# Side-chain replacements in a nanobody against a ribbon-helix-helix protein

The target was a ribbon-helix-helix domain-containing protein from Ignavibacteriota.

Target sequence: MIKKIITTVLDPEVKDKLYKYSQENYIPAGKIVANSINEFNNSIKTNRDYKLKFNDFDRIKTETFNCSITEDLFKIVVELSTNLGISKRLLLREIITDFVTQKL

Starting nanobody, numbered sequentially along the chain: QVQLQESGGGLVQPGGSLRLSCAASGDLSKYKVVGWYRQAPGHQRELVAVKLGESLTGYTESVKGRFTISRDNARKMVYLQMNSLKPEDTAVYYCNAANKLDDSGRPGPDSYWGQGTQVTVSS

This is the structural model for those sequences.
Amino acid sequence: MIKKIITTVLDPEVKDKLYKYSQENYIPAGKIVANSINEFNNSIKTNRDYKLKFNDFDRIKTETFNCSITEDLFKIVVELSTNLGISKRLLLREIITDFVTQKL
Amino acid sequence: QVQLQESGGGLVQPGGSLRLSCAASGDLSKYKVVGWYRQAPGHQRELVAVKLGESLTGYTESVKGRFTISRDNARKMVYLQMNSLKPEDTAVYYCNAANKLDDSGRPGPDSYWGQGTQVTVSS
């Protein structure tokens, strides 16, 4: 299985919550991110009015976040980024933030 | 390239509604991203709403739940439905069509703007 490192930025509170959940449940951060990508991808296929928060357009406070995902998931992120007209970095930020705040 | 023309602005009382329209002169489907931005006097132009591709929308926090963006590529139209309007929504509203957003969520350099339509919310 080939892995790709992805990089984005997250609010410190989101990053902290993601890692806390990871440690408490013995789930690697990369698996949590993989779940968020898969859920997002499934949601936009079945729900044409999926809404992102865009809380971060006017914010300057963020921290770098890296994790590993499979090459297949990376290709999904690339396709989504291209089809939506949004950078992979911003797309991952929105997906992960939404998942962490709404599902964890 | 595309030319954009906004319409539907006007004077409305607090709590009222307006629907902004943006007519494109060309093939709107070439642009992955459409959005509405606004500028009040003495302020920078700020994001109001964006639609990414066919299915994904984003809104600034102050309008969430009150405003709805839509696009109709067949009719070459972008819309902004504005409900529960407040005095702080008073601004010139601009339509934008872009190929891509940058990492900060702003339209990239190959984007196109309309001339704007005034929305005034006052009793």
């Amino acid at each position: 299985m080939i892995k790709k490192i992805i990089t984005t930025v997250l609010d410190p509170e989101v990053k902290d919550k993601l890692y806390k959940y990871s440690q408490e449940n013995y789930i690697p951060a990369g698996k949590i991110v993989a779940n968020s990508i898969n859920e997002f991808n499934n949601s936009i296929k079945t729900n044409r009015d999926y809404k992102l928060k865009f809380n971060d357009f006017d914010r300057i406070k963020t921290e770098t976040f890296n994790c590993s995902i499979t090459e297949d998931l990376f290709k999904i992120v690339v396709e989504l980024s291209t089809n939506l007209g949004i950078s992979k970095r911003l797309l991952l930020r929105e997906i992960i933030t939404d998942f962490v705040t709404q599902k964890l | 390239q595309v030319q954009l023309q906004e319409s539907g602005g006007g004077l409305v009382q607090p709590g009222g509604s307006l629907r902004l329209s943006c007519a494109a002169s060309g093939d709107l489907s070439k642009y992955k991203v459409v959005g509405w931005y606004r500028q009040a006097p003495g302020h920078q132009r700020e994001l109001v709403a964006v639609k990414l591709g066919e299915s994904l929308t984003g809104y600034t926090e102050s309008v969430k739940g009150r405003f709805t963006i839509s696009r109709d590529n067949a009719r070459k139209m972008v819309y902004l439905q504005m409900n529960s309007l407040k005095p702080e929504d008073t601004a010139v509203y601009y339509c934008n069509a872009a190929n891509k957003l940058d990492d900060s969520g702003r339209p990239g350099p190959d984007s196109y703007w309309g001339q704007g339509t005034q929305v005034t919310v006052s009793s």

All structures and binding outcomes described here were computed predictions, with no experimental measurement behind them.

## 1. Aspartate 103 to alanine

Replacing aspartate 103 with alanine loosened the binder's predicted grip. In CDR3, Asp103 had formed a hydrogen bond with target Ser87 and a salt bridge with target Arg89. Alanine still touched Arg89, but a methyl group can make neither polar interaction, which probably explained the loss. The starting sequence remained the working design.

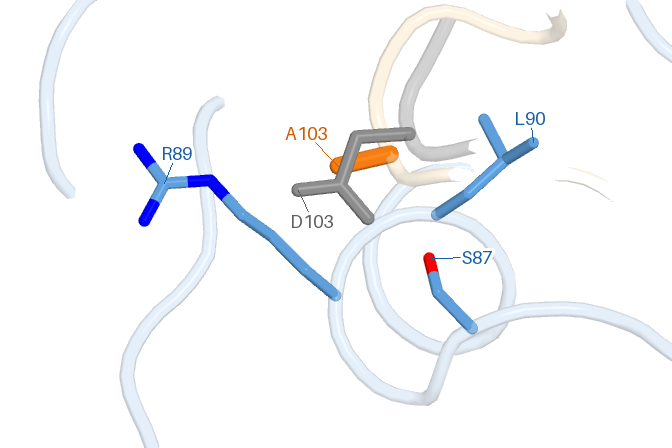
Aspartate 103 to alanine near target Ser87, Arg89 and Leu90, with the old side chain gray, the new one orange and target residues blue. The close-ups each come from a single predicted structure, whose polar contacts are dashed; only those that persist from model to model count as bonds in the text.

## 2. Valine 50 to glycine

Valine 50 to glycine was expected to leave binding about unchanged. This CDR2 valine had rested against target Phe54, which glycine only grazed, and the binder's Leu47 lost contact with target Phe57. These hydrophobic contacts apparently contributed little in this pose. Valine was retained.

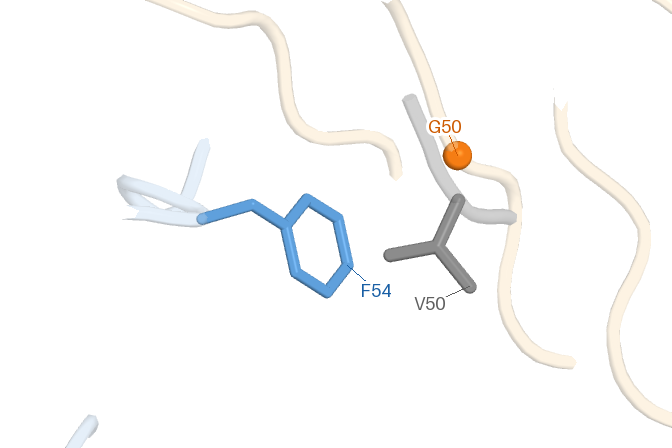
Valine 50 to glycine beside target Phe54.

## 3. Leucine 101 to isoleucine

With leucine 101 changed to isoleucine, predicted affinity went up. Both CDR3 residues made a backbone hydrogen bond with target Gly85, but isoleucine also lay against target Ile86. Branching closer to the backbone may have placed its nonpolar surface better. Other contacts shifted, with the binder's Glu61 reaching target Asp56 and its Leu56 leaving target Tyr50. This variant became the working design.

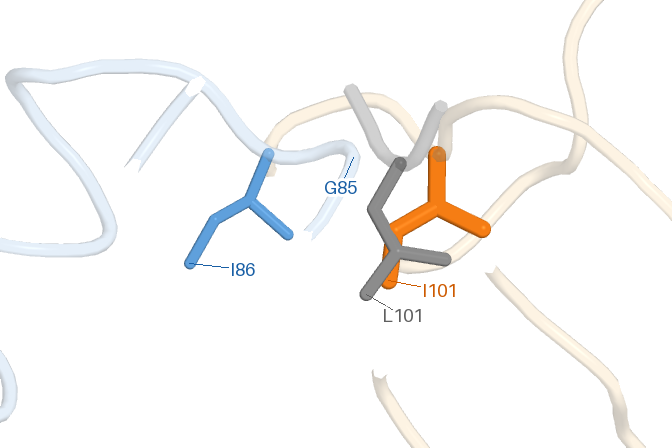
Leucine 101 to isoleucine beside target Gly85 and Ile86.

## 4. Leucine 56 to arginine

Leucine 56 to arginine yielded a binder predicted to hold the target far less firmly than the working design. The CDR2 leucine had nestled among target Phe40, Leu52 and Phe54, whereas arginine lay against target Leu84 instead. The binder's Asp103 also lost its hydrogen bond to target Ser87. A long, charged side chain was probably a poor match for this hydrophobic patch, and leucine stayed.

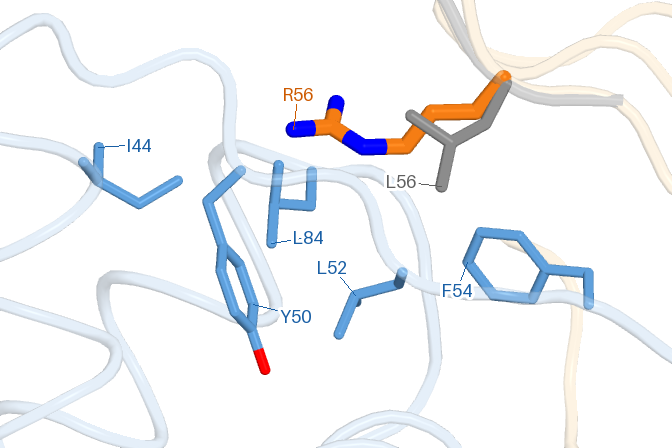
Leucine 56 to arginine among target Ile44, Tyr50, Leu52, Phe54 and Leu84, with the old binder laid onto the new pose.

## 5. Glutamate 54 to glycine

In predicted binding, the glutamate 54 to glycine variant was essentially unchanged. The CDR2 glutamate had only brushed target Arg48, and glycine made no lasting contact, so there seemed little to lose. The contact between binder Glu61 and target Asp56 also disappeared without evident cost. The replacement was not kept.

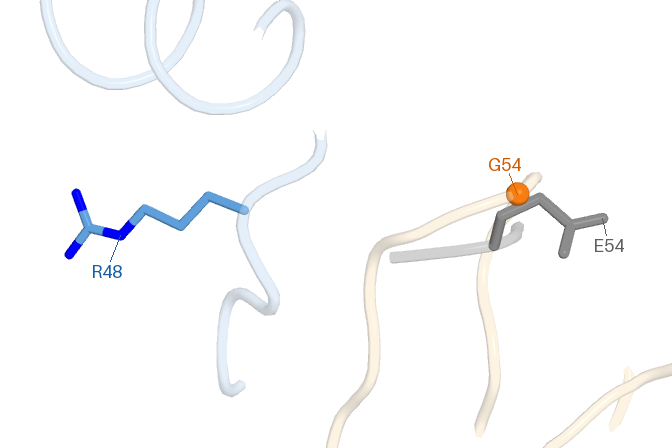
Glutamate 54 to glycine near target Arg48.

## 6. Glutamate 54 to tyrosine and lysine 100 to threonine

When glutamate 54 became tyrosine and lysine 100 became threonine, the modelled grip loosened sharply. The complex could not be placed reliably, leaving no new contacts to interpret. The binder's Lys100, in CDR3, had lain against target Gly85. Either losing that contact or adding an aromatic ring at position 54 could have been responsible. Both replacements were discarded.

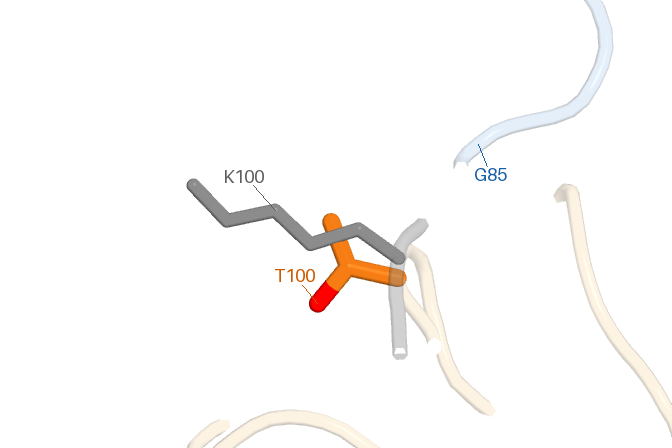
Lysine 100 to threonine near target Gly85.

## 7. Leucine 56 to phenylalanine and serine 104 to threonine

Leucine 56 to phenylalanine, together with serine 104 to threonine, was expected to weaken binding greatly. No dependable pose emerged. The binder's Leu56 had occupied the hydrophobic patch, while its Ser104, in CDR3, had scarcely reached target Phe57. A rigid ring too large for the leucine site was a plausible cause, although this pair alone could not establish it. Neither replacement was kept.

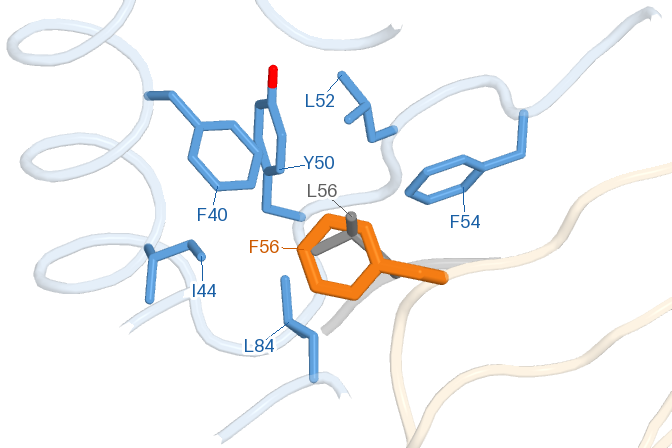
Leucine 56 to phenylalanine among target Phe40, Ile44, Tyr50, Leu52, Phe54 and Leu84.

## 8. Asparagine 99 to tyrosine and isoleucine 101 to tyrosine

Predicted affinity went down when asparagine 99 and isoleucine 101 were both changed to tyrosine. In CDR3, position 99 remained marginal to target Gly85, while Tyr101 kept the isoleucine's contacts and added target Phe54. The pose shifted, however. Binder Arg106 gained a salt bridge with target Asp58, but binder Lys32, in CDR1, lost its hydrogen bond to the backbone of target Thr82. Accommodating the rings may have cost more than the new contacts returned. The working design stood.

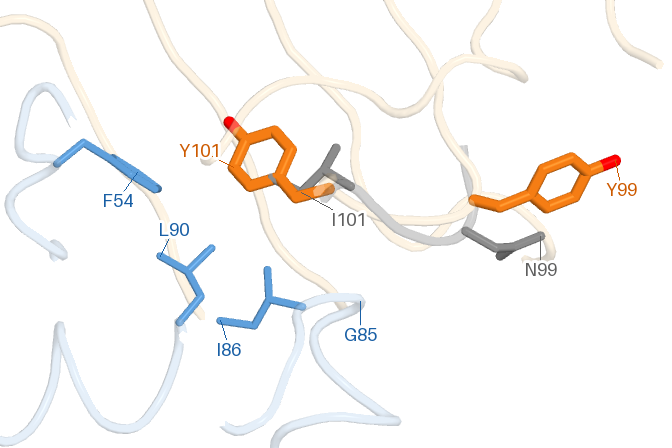
Asparagine 99 and isoleucine 101 to tyrosine near target Phe54, Gly85, Ile86 and Leu90.

## 9. Aspartate 103 to proline

Aspartate 103 to proline produced a binder with a much weaker predicted hold on the target. Its pose was too uncertain to interpret. Like alanine, proline could not reproduce the polar interactions with target Ser87 and Arg89, and its ring may also have distorted CDR3. Aspartate stayed.

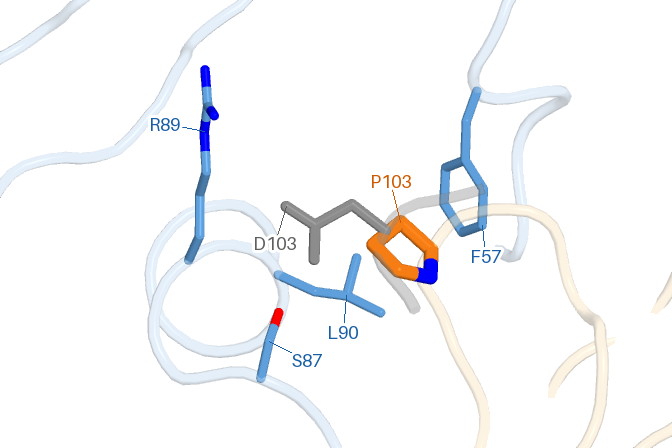
Aspartate 103 to proline near target Phe57, Ser87, Arg89 and Leu90.

## 10. Tyrosine 59 to aspartate and glycine 108 to proline

Predicted binding improved in the variant combining tyrosine 59 to aspartate with glycine 108 to proline. The CDR2 tyrosine had only skimmed target Phe54, whereas Asp59 formed backbone hydrogen bonds with target Leu52 and Phe54. The binder's Thr57 gained another with target Tyr50, extending the main-chain pairing along this target loop.

Position 108, in CDR3, made no steady target contact as either residue, though proline might have stiffened the loop. The benefit could not be assigned to either replacement, and both entered the working design.

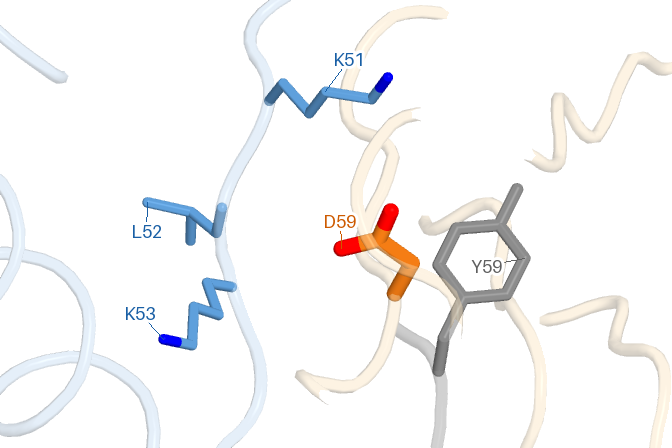
Tyrosine 59 to aspartate beside target Lys51, Leu52 and Lys53.

## 11. Threonine 57 to glutamine and aspartate 59 to leucine

With threonine 57 changed to glutamine and aspartate 59 to leucine, the predicted grip neither tightened nor loosened appreciably. The binder's Gln57 preserved the backbone bonds to target Tyr50 and Leu52 and leaned against target Lys51. Its Leu59 kept the backbone bond to target Phe54 but lost that to Leu52. Main-chain pairing does not require a particular side chain, which probably explained the tolerance. The pair was not adopted.

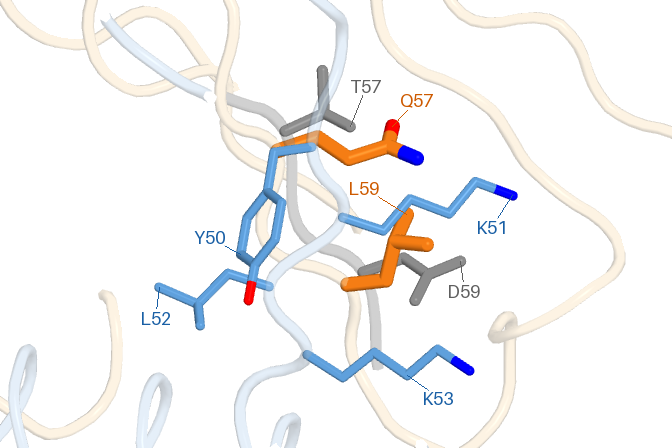
Threonine 57 to glutamine and aspartate 59 to leucine along target Tyr50, Lys51, Leu52 and Lys53.

## 12. Aspartate 59 to valine

Aspartate 59 to valine was predicted to make little difference to binding. Valine lost the aspartate's backbone bonds and made only glancing contact with target Leu52. Neither those bonds nor the negative charge therefore seemed essential, and the earlier gain may have come from removing tyrosine or adding Pro108 to the binder. Asp59 was retained.

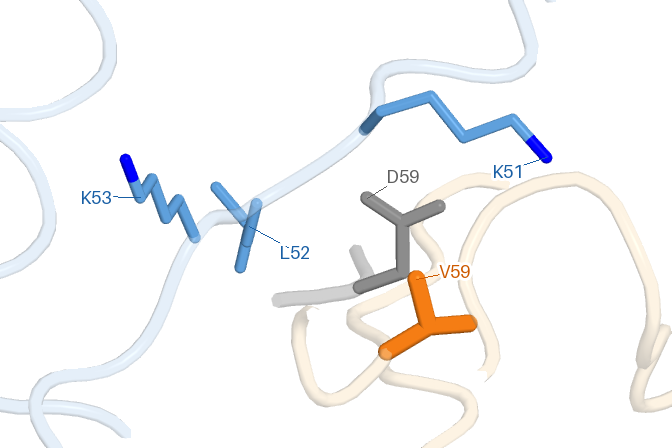
Aspartate 59 to valine beside target Lys51, Leu52 and Lys53.

## 13. Aspartate 103 to leucine

Predicted affinity fell on changing aspartate 103 to leucine. The side chain gave up its bonds with target Ser87 and Arg89 and settled against target Leu52, Phe54 and Ile86. Meanwhile, binder Ile101 lost contact with target Ile86, and binder Lys32 lost its bond to target Thr82. The new hydrophobic contacts apparently did not compensate, and the variant was set aside.

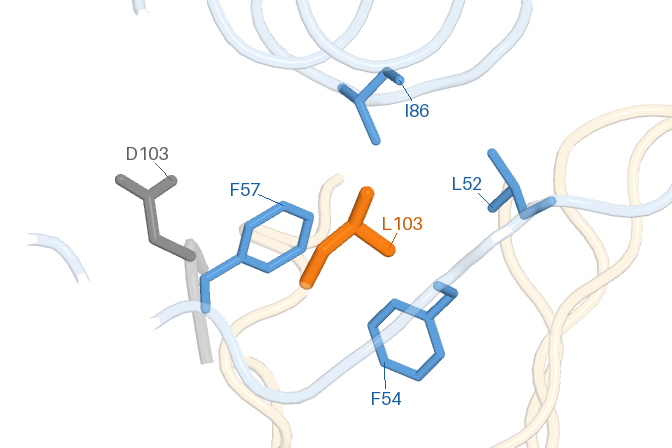
Aspartate 103 to leucine near target Leu52, Phe54, Phe57 and Ile86, with the old binder laid onto the new pose.

## 14. Leucine 56 to methionine and arginine 106 to glycine

Leucine 56 to methionine, combined with arginine 106 to glycine, gave a binder predicted to grip far less firmly. The replaced residues' contacts did not explain this. Methionine touched the same target residues as leucine (Phe40, Tyr50, Leu52 and Leu84), and CDR3 position 106 had no persistent contact before or after. Elsewhere, binder Leu52 left target Ile86, and binder Asp103 lost its bond to target Ser87. Added flexibility at either replaced position might have contributed. Both replacements were dropped.

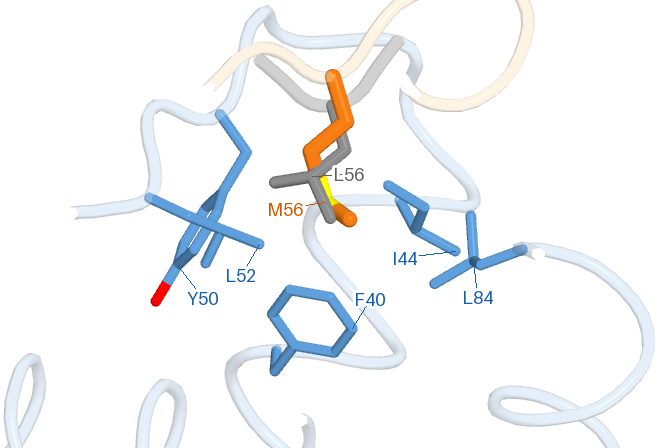
Leucine 56 to methionine among target Phe40, Ile44, Tyr50, Leu52 and Leu84.

## 15. Serine 55 to methionine

As far as predicted binding went, the serine 55 to methionine variant matched the working design. The CDR2 serine's backbone bond with target Tyr50 gave way to light contacts with target Ile44 and the stretch from Asn47 to Tyr50. The longer side chain seemed to find room but no snug site. Serine was kept.

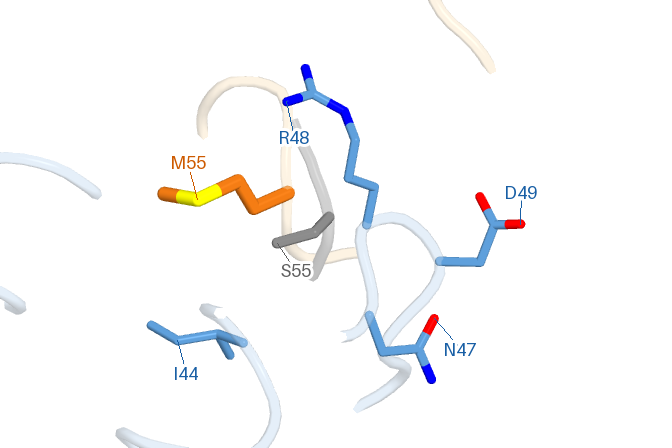
Serine 55 to methionine near target Ile44, Asn47, Arg48 and Asp49.

## 16. Threonine 57 to tryptophan

The modelled grip of the threonine 57 to tryptophan variant stayed about the same. Like glutamine, tryptophan maintained the backbone bonds with target Tyr50 and Leu52 while resting on target Lys51. Tolerance of so large a ring suggested that this position contributed mainly through its backbone. Threonine remained.

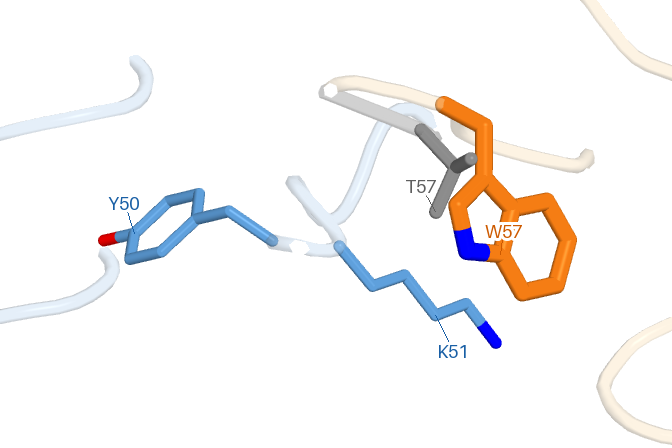
Threonine 57 to tryptophan beside target Tyr50 and Lys51.

## 17. Serine 104 to threonine

Serine 104 to threonine, made alone, was expected to leave binding much as it was. Serine had brushed target Phe57, and threonine brushed both Phe57 and Asp58. This pointed to the binder's Phe56 as the likelier cause of the loss in variant 7, although the working design had since changed. The replacement was not carried forward.

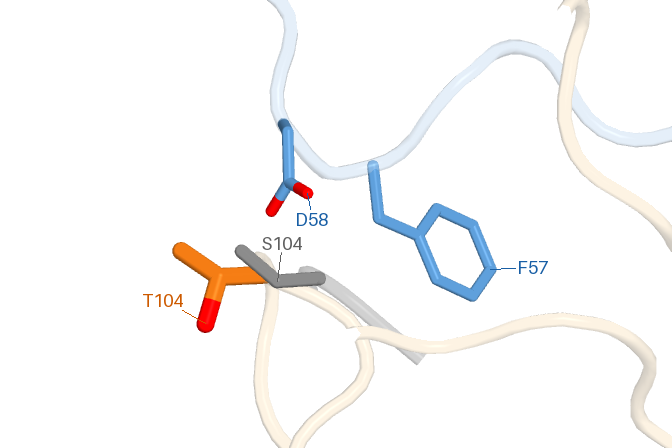
Serine 104 to threonine near target Phe57 and Asp58.

## 18. Aspartate 103 to valine

Predicted affinity dropped steeply with aspartate 103 to valine. Valine lay against target Leu90, abandoning the contact with target Phe57 and the bonds to Ser87 and Arg89. A new salt bridge between binder Asp59 and target Lys53 did not offset this. Every nonpolar replacement at position 103 had now fared worse, supporting a need for polar bonding there. Aspartate was again retained.

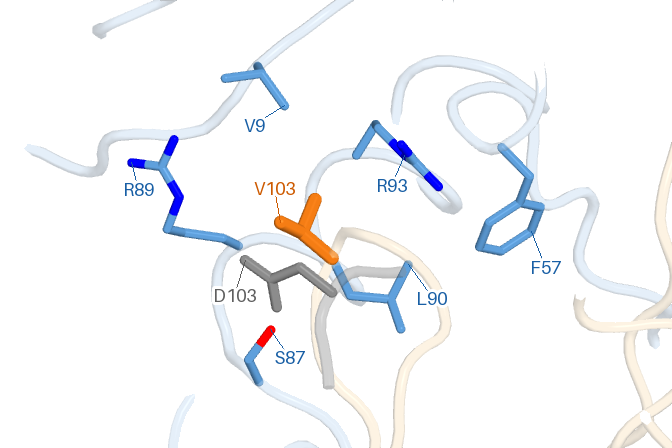
Aspartate 103 to valine near target Val9, Phe57, Ser87, Arg89, Leu90 and Arg93.

## 19. Leucine 52 to isoleucine

Leucine 52 to isoleucine yielded a binder predicted to grip the target much more firmly. The CDR2 isoleucine kept the leucine's contacts with target Leu84 and Ile86 and added target Phe54. The pose shifted as well. Binder Lys32 settled against target Asn83 and Leu84, binder Val50 moved from target Phe54 to Phe57, and binder Leu47 and Leu56 left target Phe54 and Tyr50, respectively. The altered branching probably let the surfaces fit more closely, so the gain may have extended beyond the one side chain. This variant became the working design.

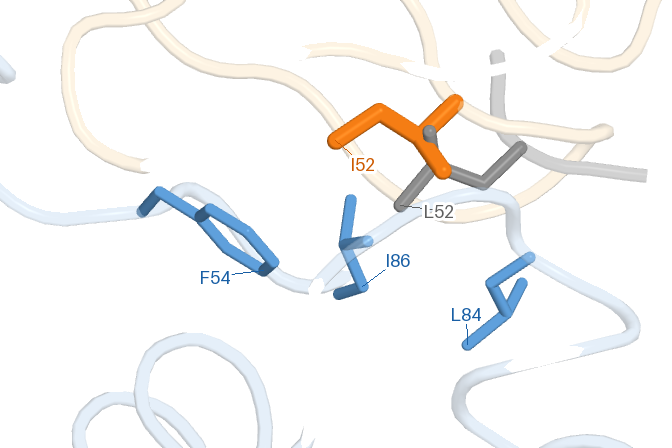
Leucine 52 to isoleucine among target Phe54, Leu84 and Ile86.

## The best design and the target's preferences

Variant 19 was the best design overall, with a confidently modelled interface and far stronger predicted binding than the starting nanobody. It carried leucine 52 to isoleucine, tyrosine 59 to aspartate, leucine 101 to isoleucine and glycine 108 to proline.

Final sequence: QVQLQESGGGLVQPGGSLRLSCAASGDLSKYKVVGWYRQAPGHQRELVAVKIGESLTGDTESVKGRFTISRDNARKMVYLQMNSLKPEDTAVYYCNAANKIDDSGRPPPDSYWGQGTQVTVSS

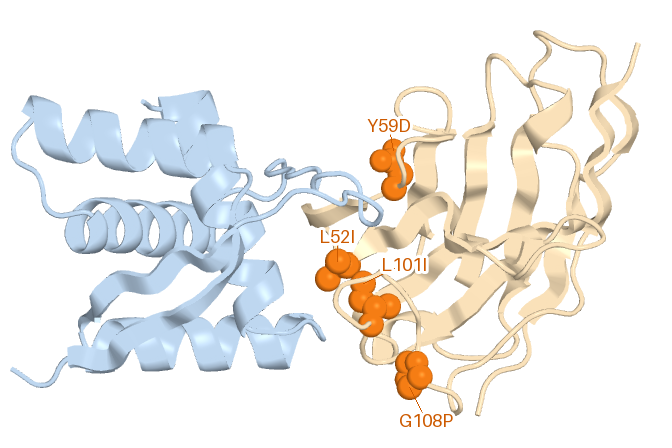
The whole final complex, with the target pale blue, the binder pale orange and the side chains that differ from the start as orange spheres.

The predictions favored branched aliphatic side chains against the hydrophobic surface formed by target Phe40, Leu52, Phe54, Phe57, Leu84 and Ile86. Isoleucine outperformed leucine at binder positions 52 and 101, while leucine remained the best residue tried at 56.

Around this core, they favored aspartate at binder position 103, which bonded to target Ser87 in the final model and also to target Arg89 in earlier ones. Backbone hydrogen bonds joined CDR2 to the target loop from Tyr50 to Phe57, and binder Ile101 to target Gly85. Binder positions 55, 57 and 59 tolerated quite different side chains, and positions 50 and 54 accepted glycine, though these were tested before the last shift in pose.

The predictions argued against nonpolar residues at binder position 103 and arginine at 56. With less certainty, because these replacements came in pairs, they also disfavored phenylalanine or methionine at 56, tyrosines at 99 and 101, and tyrosine at 54 combined with threonine at 100.